The target was a DUF3574 domain-containing protein from Hyphomicrobiales.

Target sequence: MARGPFLLAALLAFATVPAEAQNGQAVSPAPGWQATPWADSVMLQTQMRFEMESPDGVGVSEQQWAKFLAEIIQPRFPQDVTVLEGTAPAKTGSAGVRLVLILHPNTPDALARVAAIAAAYGPRFGGAKVTRFDTPVRTGN

Starting binder sequence: MLKLIKRLEYDEEEGYFSFEFVFEEDPEEIFEVRIYPKDPEDAEDIENFSDDDLLTLVTMFLLAGAGPAAPVNFEIDGKLYPLIVEISLADEN

Predicted starting complex, target first:
């Protein structure tokens, strides 16, 4: 019965691997986590989730999204970007989401470019929501 | 599909907020998520995250393949929250 989507299969592997490299840090959860993994990472995985509907229920069209991708995202990250499409509950029933995955170095310049993308979305689309998630990828530790 | 089933109060002594979720396809296996804000002042904001935002965080964490525990920058509503996120089976302790 553990047929949760393929995304959920990764969770099951997660639950069975207390100490190995595929998960970045091979440790039990402990209060000292924040001092180690962040300092050693040379690469980050950034995920940005863009809601295709504003809080007022105004949709973001495919053409508007394509323009945002071409004008705001791609000039900052011309390579190593993956875009996934999905749907989520919304005020108008359901609306699309776009998940943008970026692999980049943990440098001030790359982080500023990510921040600029995240900051640009809401003002263009009536406050449509952006959620950002960064985590180190395993880079040789 | 993830379903949030329970929120627990912020544990001031240990410094984390927690909640439980299941995969709808296997509701007998309950997972606990612990969120440790690096800045204790962020705890109030984190306690007020919507169910949807909490489940989004879990989904992103699982997609990253980062843990069972990992440091995370999570940005929502224009504010970036430095966290440590941990997912475990709820009855392991």
């Amino acid at each position: 019965m553990a047929r949760g989507p393929f995304l959920l299969a990764a969770l099951l592997a997660f639950a069975t691997v207390p100490a190995e490299a595929q998960n970045g840090q091979a440790v039990s959860p402990a209060p000292g986590w924040q001092a180690t993994p962040w300092a050693d990472s040379v690469m980050l995985q950034t995920q940005m989730r863009f809601e295709m509907e504003s809080p007022d229920g105004v949709g973001v069209s495919e053409q508007q999204w394509a323009k945002f991708l071409a004008e705001i995202i791609q000039p900052r990250f011309p390579q190593d970007v993956t875009v996934l499409e999905g749907t989520a509950p919304a005020k108008t029933g359901s609306a699309g989401v776009r998940l943008v995955l970026i692999l980049h170095p943990n440098t001030p310049d790359a982080l500023a470019r990510v921040a600029a993308i995240a900051a640009a979305y809401g003002p263009r689309f009536g406050g449509a929501k952006v959620t950002r998630f960064d985590t180190p990828v395993r880079t040789g530790n | 599909m993830l379903k949030l089933i329970k929120r627990l109060e912020y544990d001031e002594e240990e410094g984390y907020f927690s909640f439980e979720f299941v995969f709808e396809e296997d509701p007998e296996e309950i997972f606990e998520v612990r969120i440790y804000p690096k800045d204790p002042e962020d705890a109030e904001d984190i306690e007020n995250f919507s169910d949807d935002d909490l489940l989004t965080l879990v989904t992103m964490f699982l997609l990253a393949g980062a843990g069972p525990a990992a440091p995370v920058n999570f940005e929502i509503d224009g504010k970036l929250y430095p966290l440590i996120v941990e997912i475990s089976l709820a009855d392991e302790n």

Every structure and binding outcome here was predicted by computation, and none was measured.

The first variant made the replacements E25S/A66Q in the starting binder, which served as the template, meaning the best design so far. Both were loop residues, grazing target M1 and T135 respectively. Benchmarked against the template, the variant ranked lower for predicted binding. Q66 lay against T135 and hydrogen-bonded to the backbone of P136, and binder N73 gained a bond to target D134. However, the binder moved and lost packing against target W33 and W38, which may have outweighed those gains.

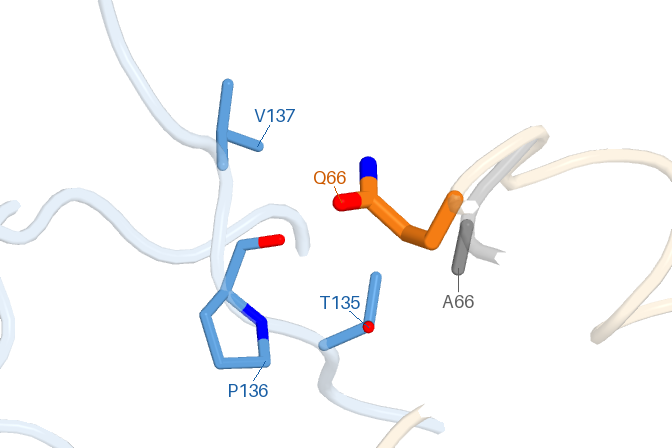
A66Q is overlaid near target T135, P136 and V137, with the old side chain gray, the new one orange and target residues blue. In every panel, a dashed line is a polar contact in that particular model; the discussion ignores those that don't recur across predictions.

I84S/I87V changed two strand residues that had rested on target W33 and F14 respectively. With the template as the baseline, the pair lowered predicted affinity. Neither smaller side chain kept a lasting contact, and packing against target F133, P136 and R132 loosened elsewhere. The isoleucines may have steadied the binder by covering aromatic surface.

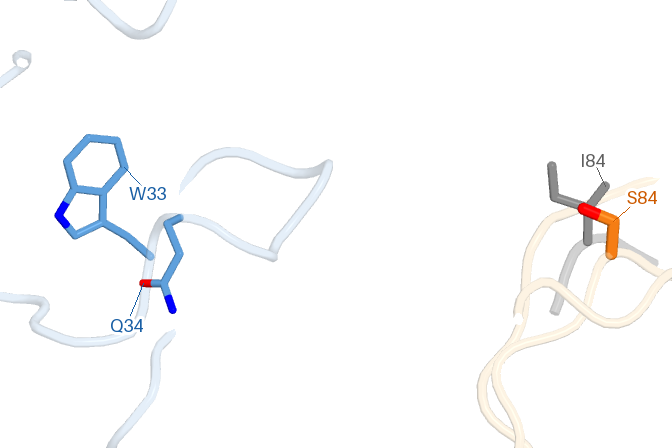
I84S is shown beside target W33 and Q34.

D26Q/P68R altered two loops, where D26 had made no regular contact and P68 had brushed target V17 and V27. These replacements were expected to leave affinity about intact. Neither new residue engaged the target, although the backbone of binder A64 gained a hydrogen bond to target Q45. Both positions seemed peripheral.

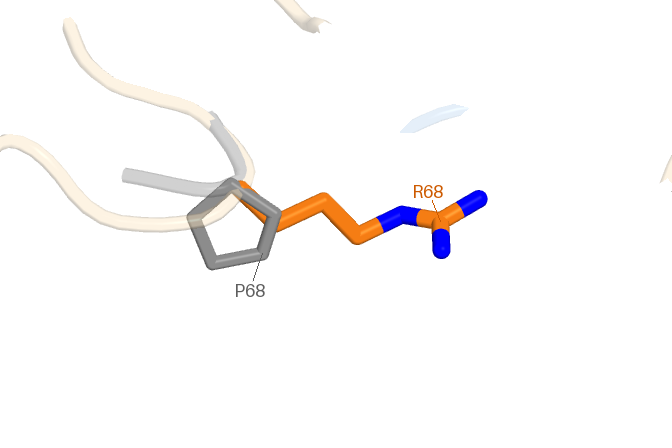
P68R is overlaid with no target residue near enough to draw.

M60Y/F61H changed neighbors in the binder's second helix. M60 had lain across target Q47, T131 and F133, with a backbone hydrogen bond to Q47, and F61 had also pressed against F133. The predicted binding verdict was strongly unfavorable. No reliable complex emerged, so new contacts could not be read. A rigid tyrosine and a more polar histidine plausibly fitted poorly around F133, though their effects were not separated.

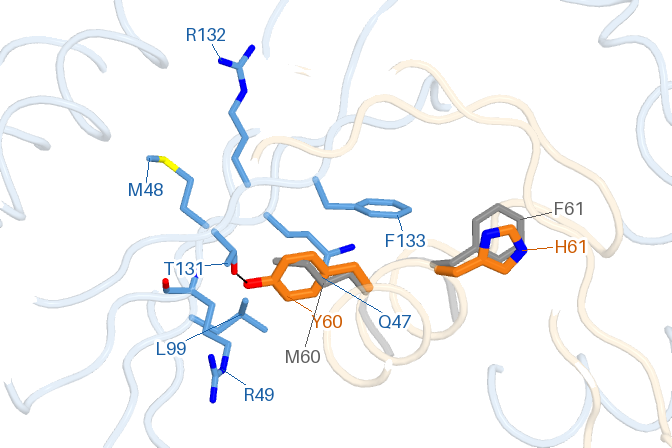
M60Y/F61H is shown among target Q47, M48, R49, L99, T131, R132 and F133.

P68G/I76V replaced the proline near target V17 and V27 and a loop isoleucine that had leaned on target K129. In terms of predicted binding, this was a step backward from the template. G68 had no lasting contact, and V76 only skimmed T131. Binder M60 reached target R49, but A64 came away from F133. A looser loop at 68 or reduced coverage at 76 could have been responsible.

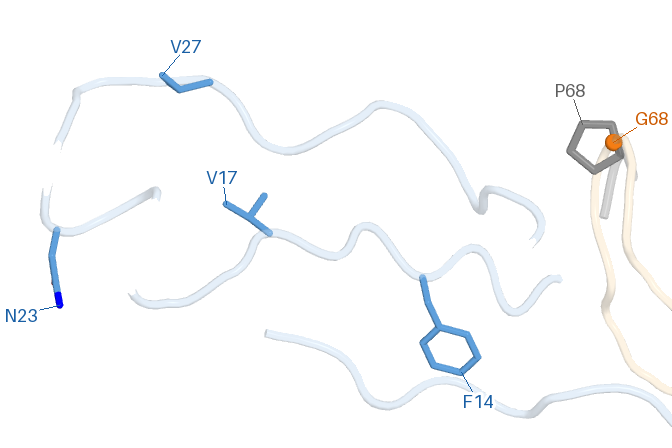
P68G is shown near target F14, V17, N23 and V27.

A69G/E75R altered the binder strand that paired with the target. A69 had touched target P29, while E75 had held target R132 through backbone hydrogen bonding, packing and a salt bridge. Against the template, the variant ranked far lower for predicted binding. Its placement was too uncertain to assign contacts. Arginine facing arginine would be repulsive, and glycine may also have weakened the strand.

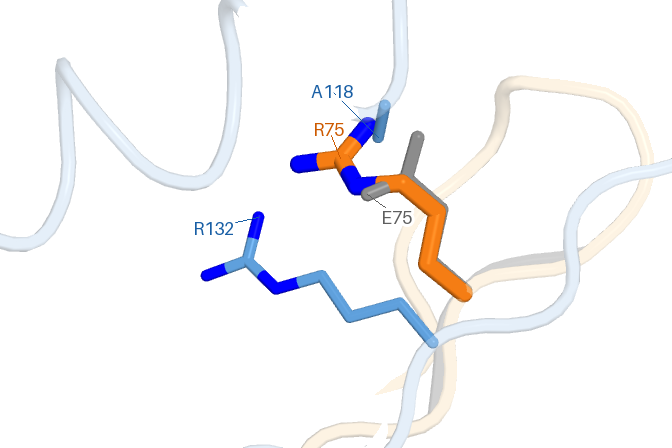
E75R is superimposed on the template's pose beside target A118 and R132.

E29M/L57I combined a loop position away from the interface with a helix leucine that had sat against target F133. Relative to the template, predicted affinity fell sharply. M29 found no partner, and I57 scarcely reached F133. Binder A64 slid from F133 to T135, and P71 lost its hold on target T135 and P136, although N73 gained a bond to D134. Isoleucine branches close to the backbone and may have fitted this helix position poorly, but it was not tested alone.

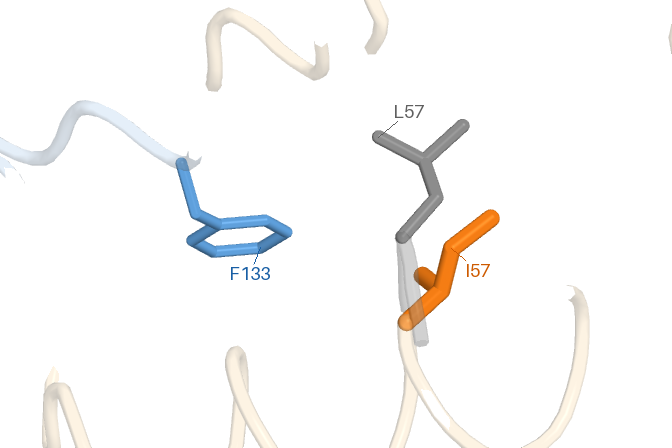
L57I is shown beside target F133.

E75D/I87F shortened the salt-bridge partner of target R132 and enlarged the residue that had met target F14. The pair was expected to lower affinity substantially. D75 kept the backbone bond and packing with R132 but not the salt bridge, and F87 lost touch with F14. Binder A64 and L80 also left target F133 and R132. Aspartate was probably too short to bridge and offered little nonpolar surface in return.

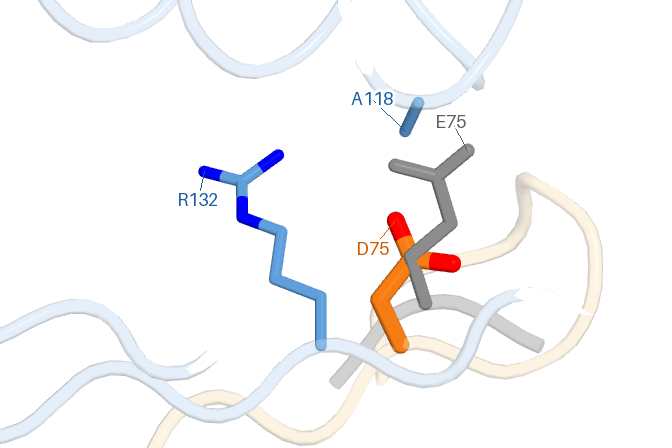
E75D is shown with target A118 and R132.

F21L/E75R changed a strand phenylalanine with no regular target contact, together with the glutamate paired with target R132. Here the computed binding verdict was unfavorable. L21 stayed off the interface. R75 preserved the backbone bond and packing but put a positive charge beside R132, and binder L80 lost contact with that residue. Repulsion was a likely contributor, consistent with the earlier E75R variant.

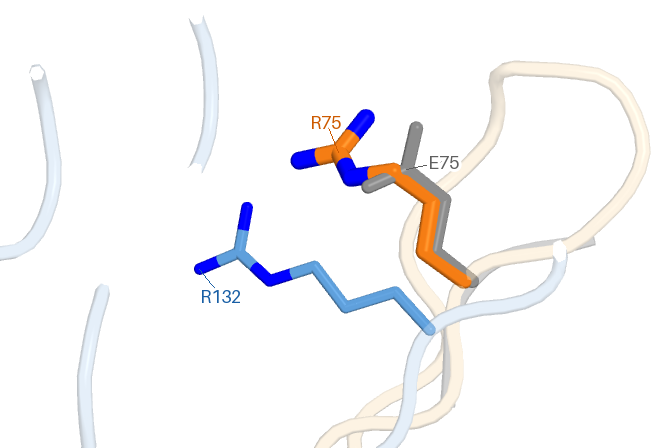
E75R is overlaid next to target R132.

T56I/E75M replaced a helix threonine that had grazed target R49 and T131, along with the same salt-bridging glutamate. For predicted binding, this was an improvement, and the variant became the template. I56 settled against R49 and T131. M75 kept the backbone bond and packing with R132 while reaching target A118 and V130, and binder N73 gained a hydrogen bond to D134. The salt bridge was therefore dispensable in this combination, probably because added nonpolar contact from one or both replacements compensated.

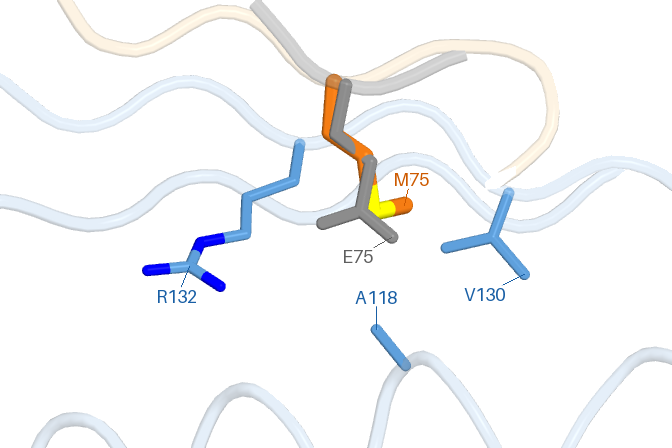
E75M is shown among target A118, V130 and R132.

I56R/E86D changed the newly installed isoleucine over target R49 and T131 and a strand glutamate that had touched target P29. Benchmarked against the new template, the variant ranked much lower for predicted binding. R56 still covered both residues but brought like charge close to R49, while D86 lost P29. Packing against target F133 and P136 also slipped. Position 56 apparently needed bulk without positive charge.

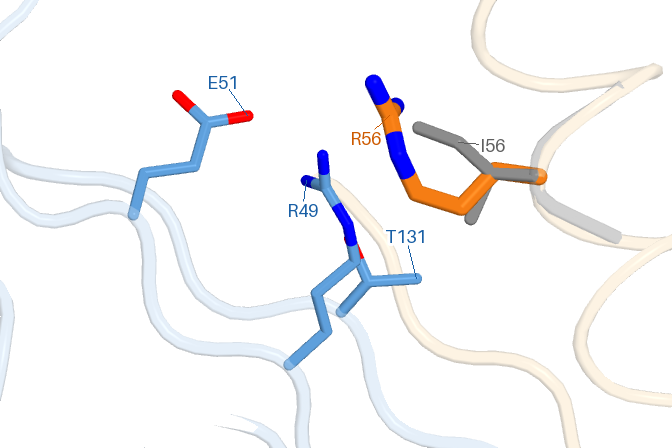
I56R is overlaid near target R49, E51 and T131.

L63A/E92T trimmed a helix leucine that had rested on target Q47 and changed a loop residue with no lasting contact. Compared with the template, the pair reduced predicted affinity. A63 only brushed Q45 and Q47, and T92 remained uninvolved. Lost coverage of Q47 was the simplest explanation.

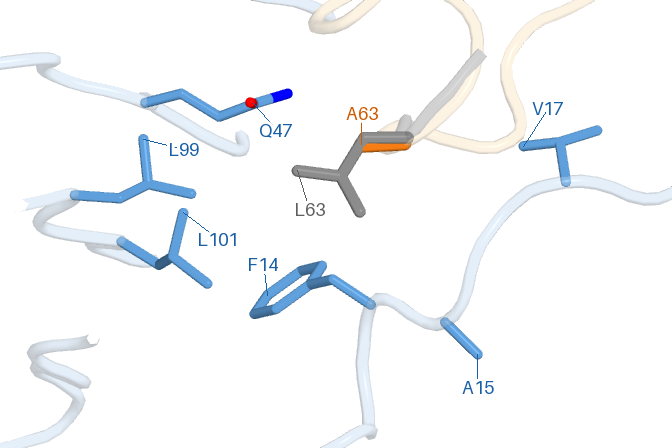
L63A is shown with target F14, A15, V17, Q47, L99 and L101.

Y36Q/F61W replaced two aromatic residues, a strand tyrosine against target P29 and the helix phenylalanine against target F133. These replacements were expected to weaken binding greatly. Q36 lost P29, while W61 still met F133. Binder M60 and M75 picked up contacts with target R132 and T131 respectively, but P71 lost its bond to T135 and its packing with P136. The larger ring may have displaced the binder, although the missing tyrosine could also have mattered.

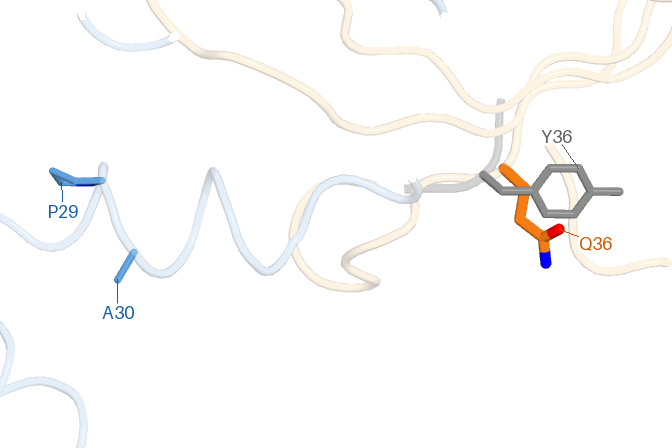
Y36Q is shown beside target P29 and A30.

A69I/I76P changed residues at either end of the pairing strand, which in this template only skimmed target P29 and T131 respectively. The predicted binding verdict was favorable, and this variant became the template. I69 made no persistent contact, whereas the backbone of P76 hydrogen-bonded to target K129. Binder M75 gave up its contacts with target A118 and V130. Proline may have fixed the backbone in a suitable shape, and isoleucine may have stabilized the strand, but neither was tried alone.

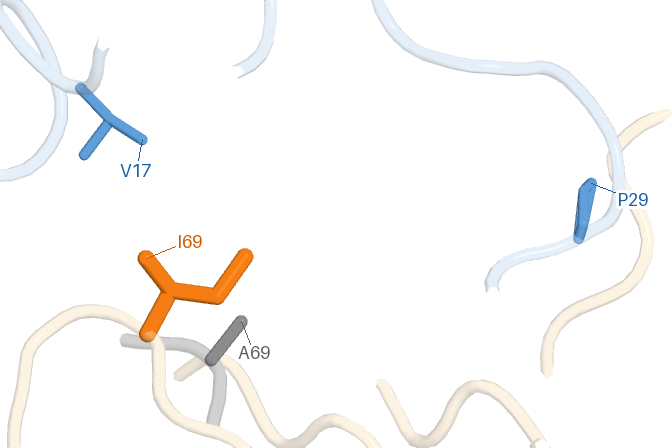
A69I is shown near target V17 and P29.

R7K/A43V made conservative replacements in a loop and the first helix, at positions without regular target contact. In terms of predicted binding, this was neither a clear gain nor a loss, and the template was retained. The binder shifted, but K7 and V43 also stayed off the interface, which probably explained the tolerance.

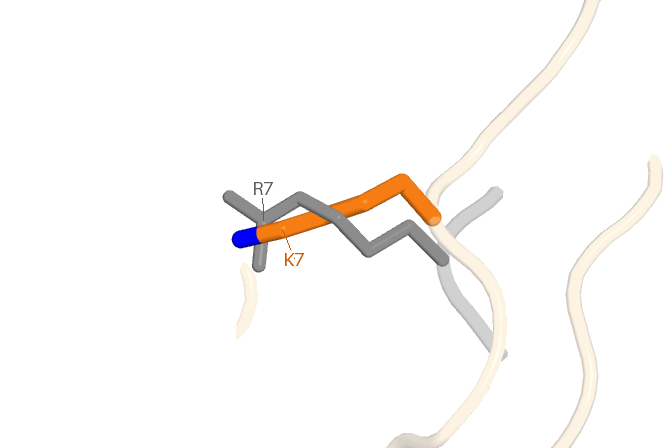
R7K is shown with no target residue close enough to draw.

N73L/M75R changed two residues in the pairing strand. N73 had lain against target D134 and bonded to it through both backbone and side chain, while M75 had backbone bonding and packing with target R132. Against the template, the variant ranked far lower for predicted binding and gave no trustworthy pose. Leucine could not supply the side-chain hydrogen bond, and arginine would again have faced R132, so both may have contributed.

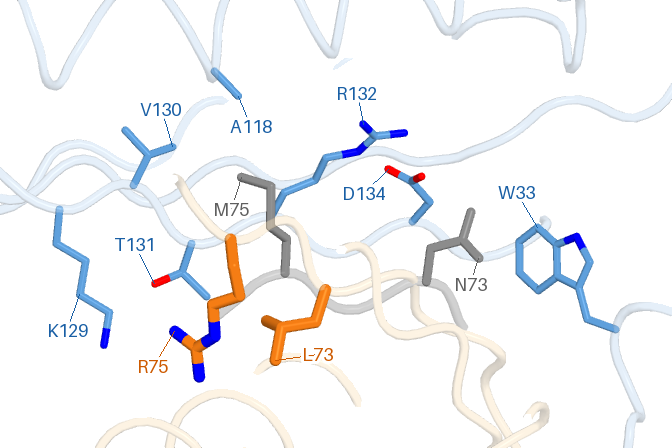
N73L/M75R is superimposed on the template's pose among target W33, A118, K129, V130, T131, R132 and D134.

The best design overall carried T56I/A69I/E75M/I76P. It ranked far above the starting binder for predicted binding and had a confidently modelled interface.

Final binder sequence: MLKLIKRLEYDEEEGYFSFEFVFEEDPEEIFEVRIYPKDPEDAEDIENFSDDDLLILVTMFLLAGAGPIAPVNFMPDGKLYPLIVEISLADEN

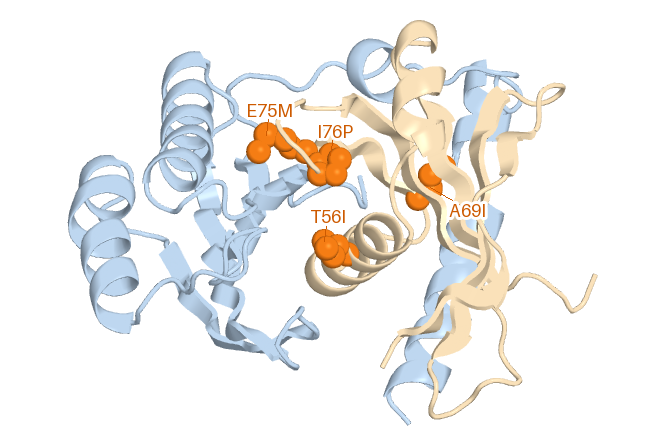
The final complex is shown with the target pale blue, the binder pale orange and the side chains that differ from the start as orange spheres.

The predictions favored a binder that paired a strand with the target's K129 to P136 stretch and laid a nonpolar helix face over it. On the helix, binder L57, M60, F61 and A64 gathered around target F133, I56 covered R49 and T131, and D53 formed a salt bridge with K129. Leucine was preferred to alanine at 63. Along the strand, binder P71 met target W33, T135 and P136, while V72 and F74 added nonpolar contact with F133 and T131. The favored residues further along were a hydrogen-bonding asparagine at 73 for target D134, a long uncharged methionine at 75 for R132, and proline at 76 with its backbone bonded to K129.

Because every variant carried two replacements, these preferences remained inferences. The predictions argued against positive charge at binder 56 or 75, a short acid at 75, reshaping the side chains around target F133, and trimming nonpolar residues at the edge of the interface.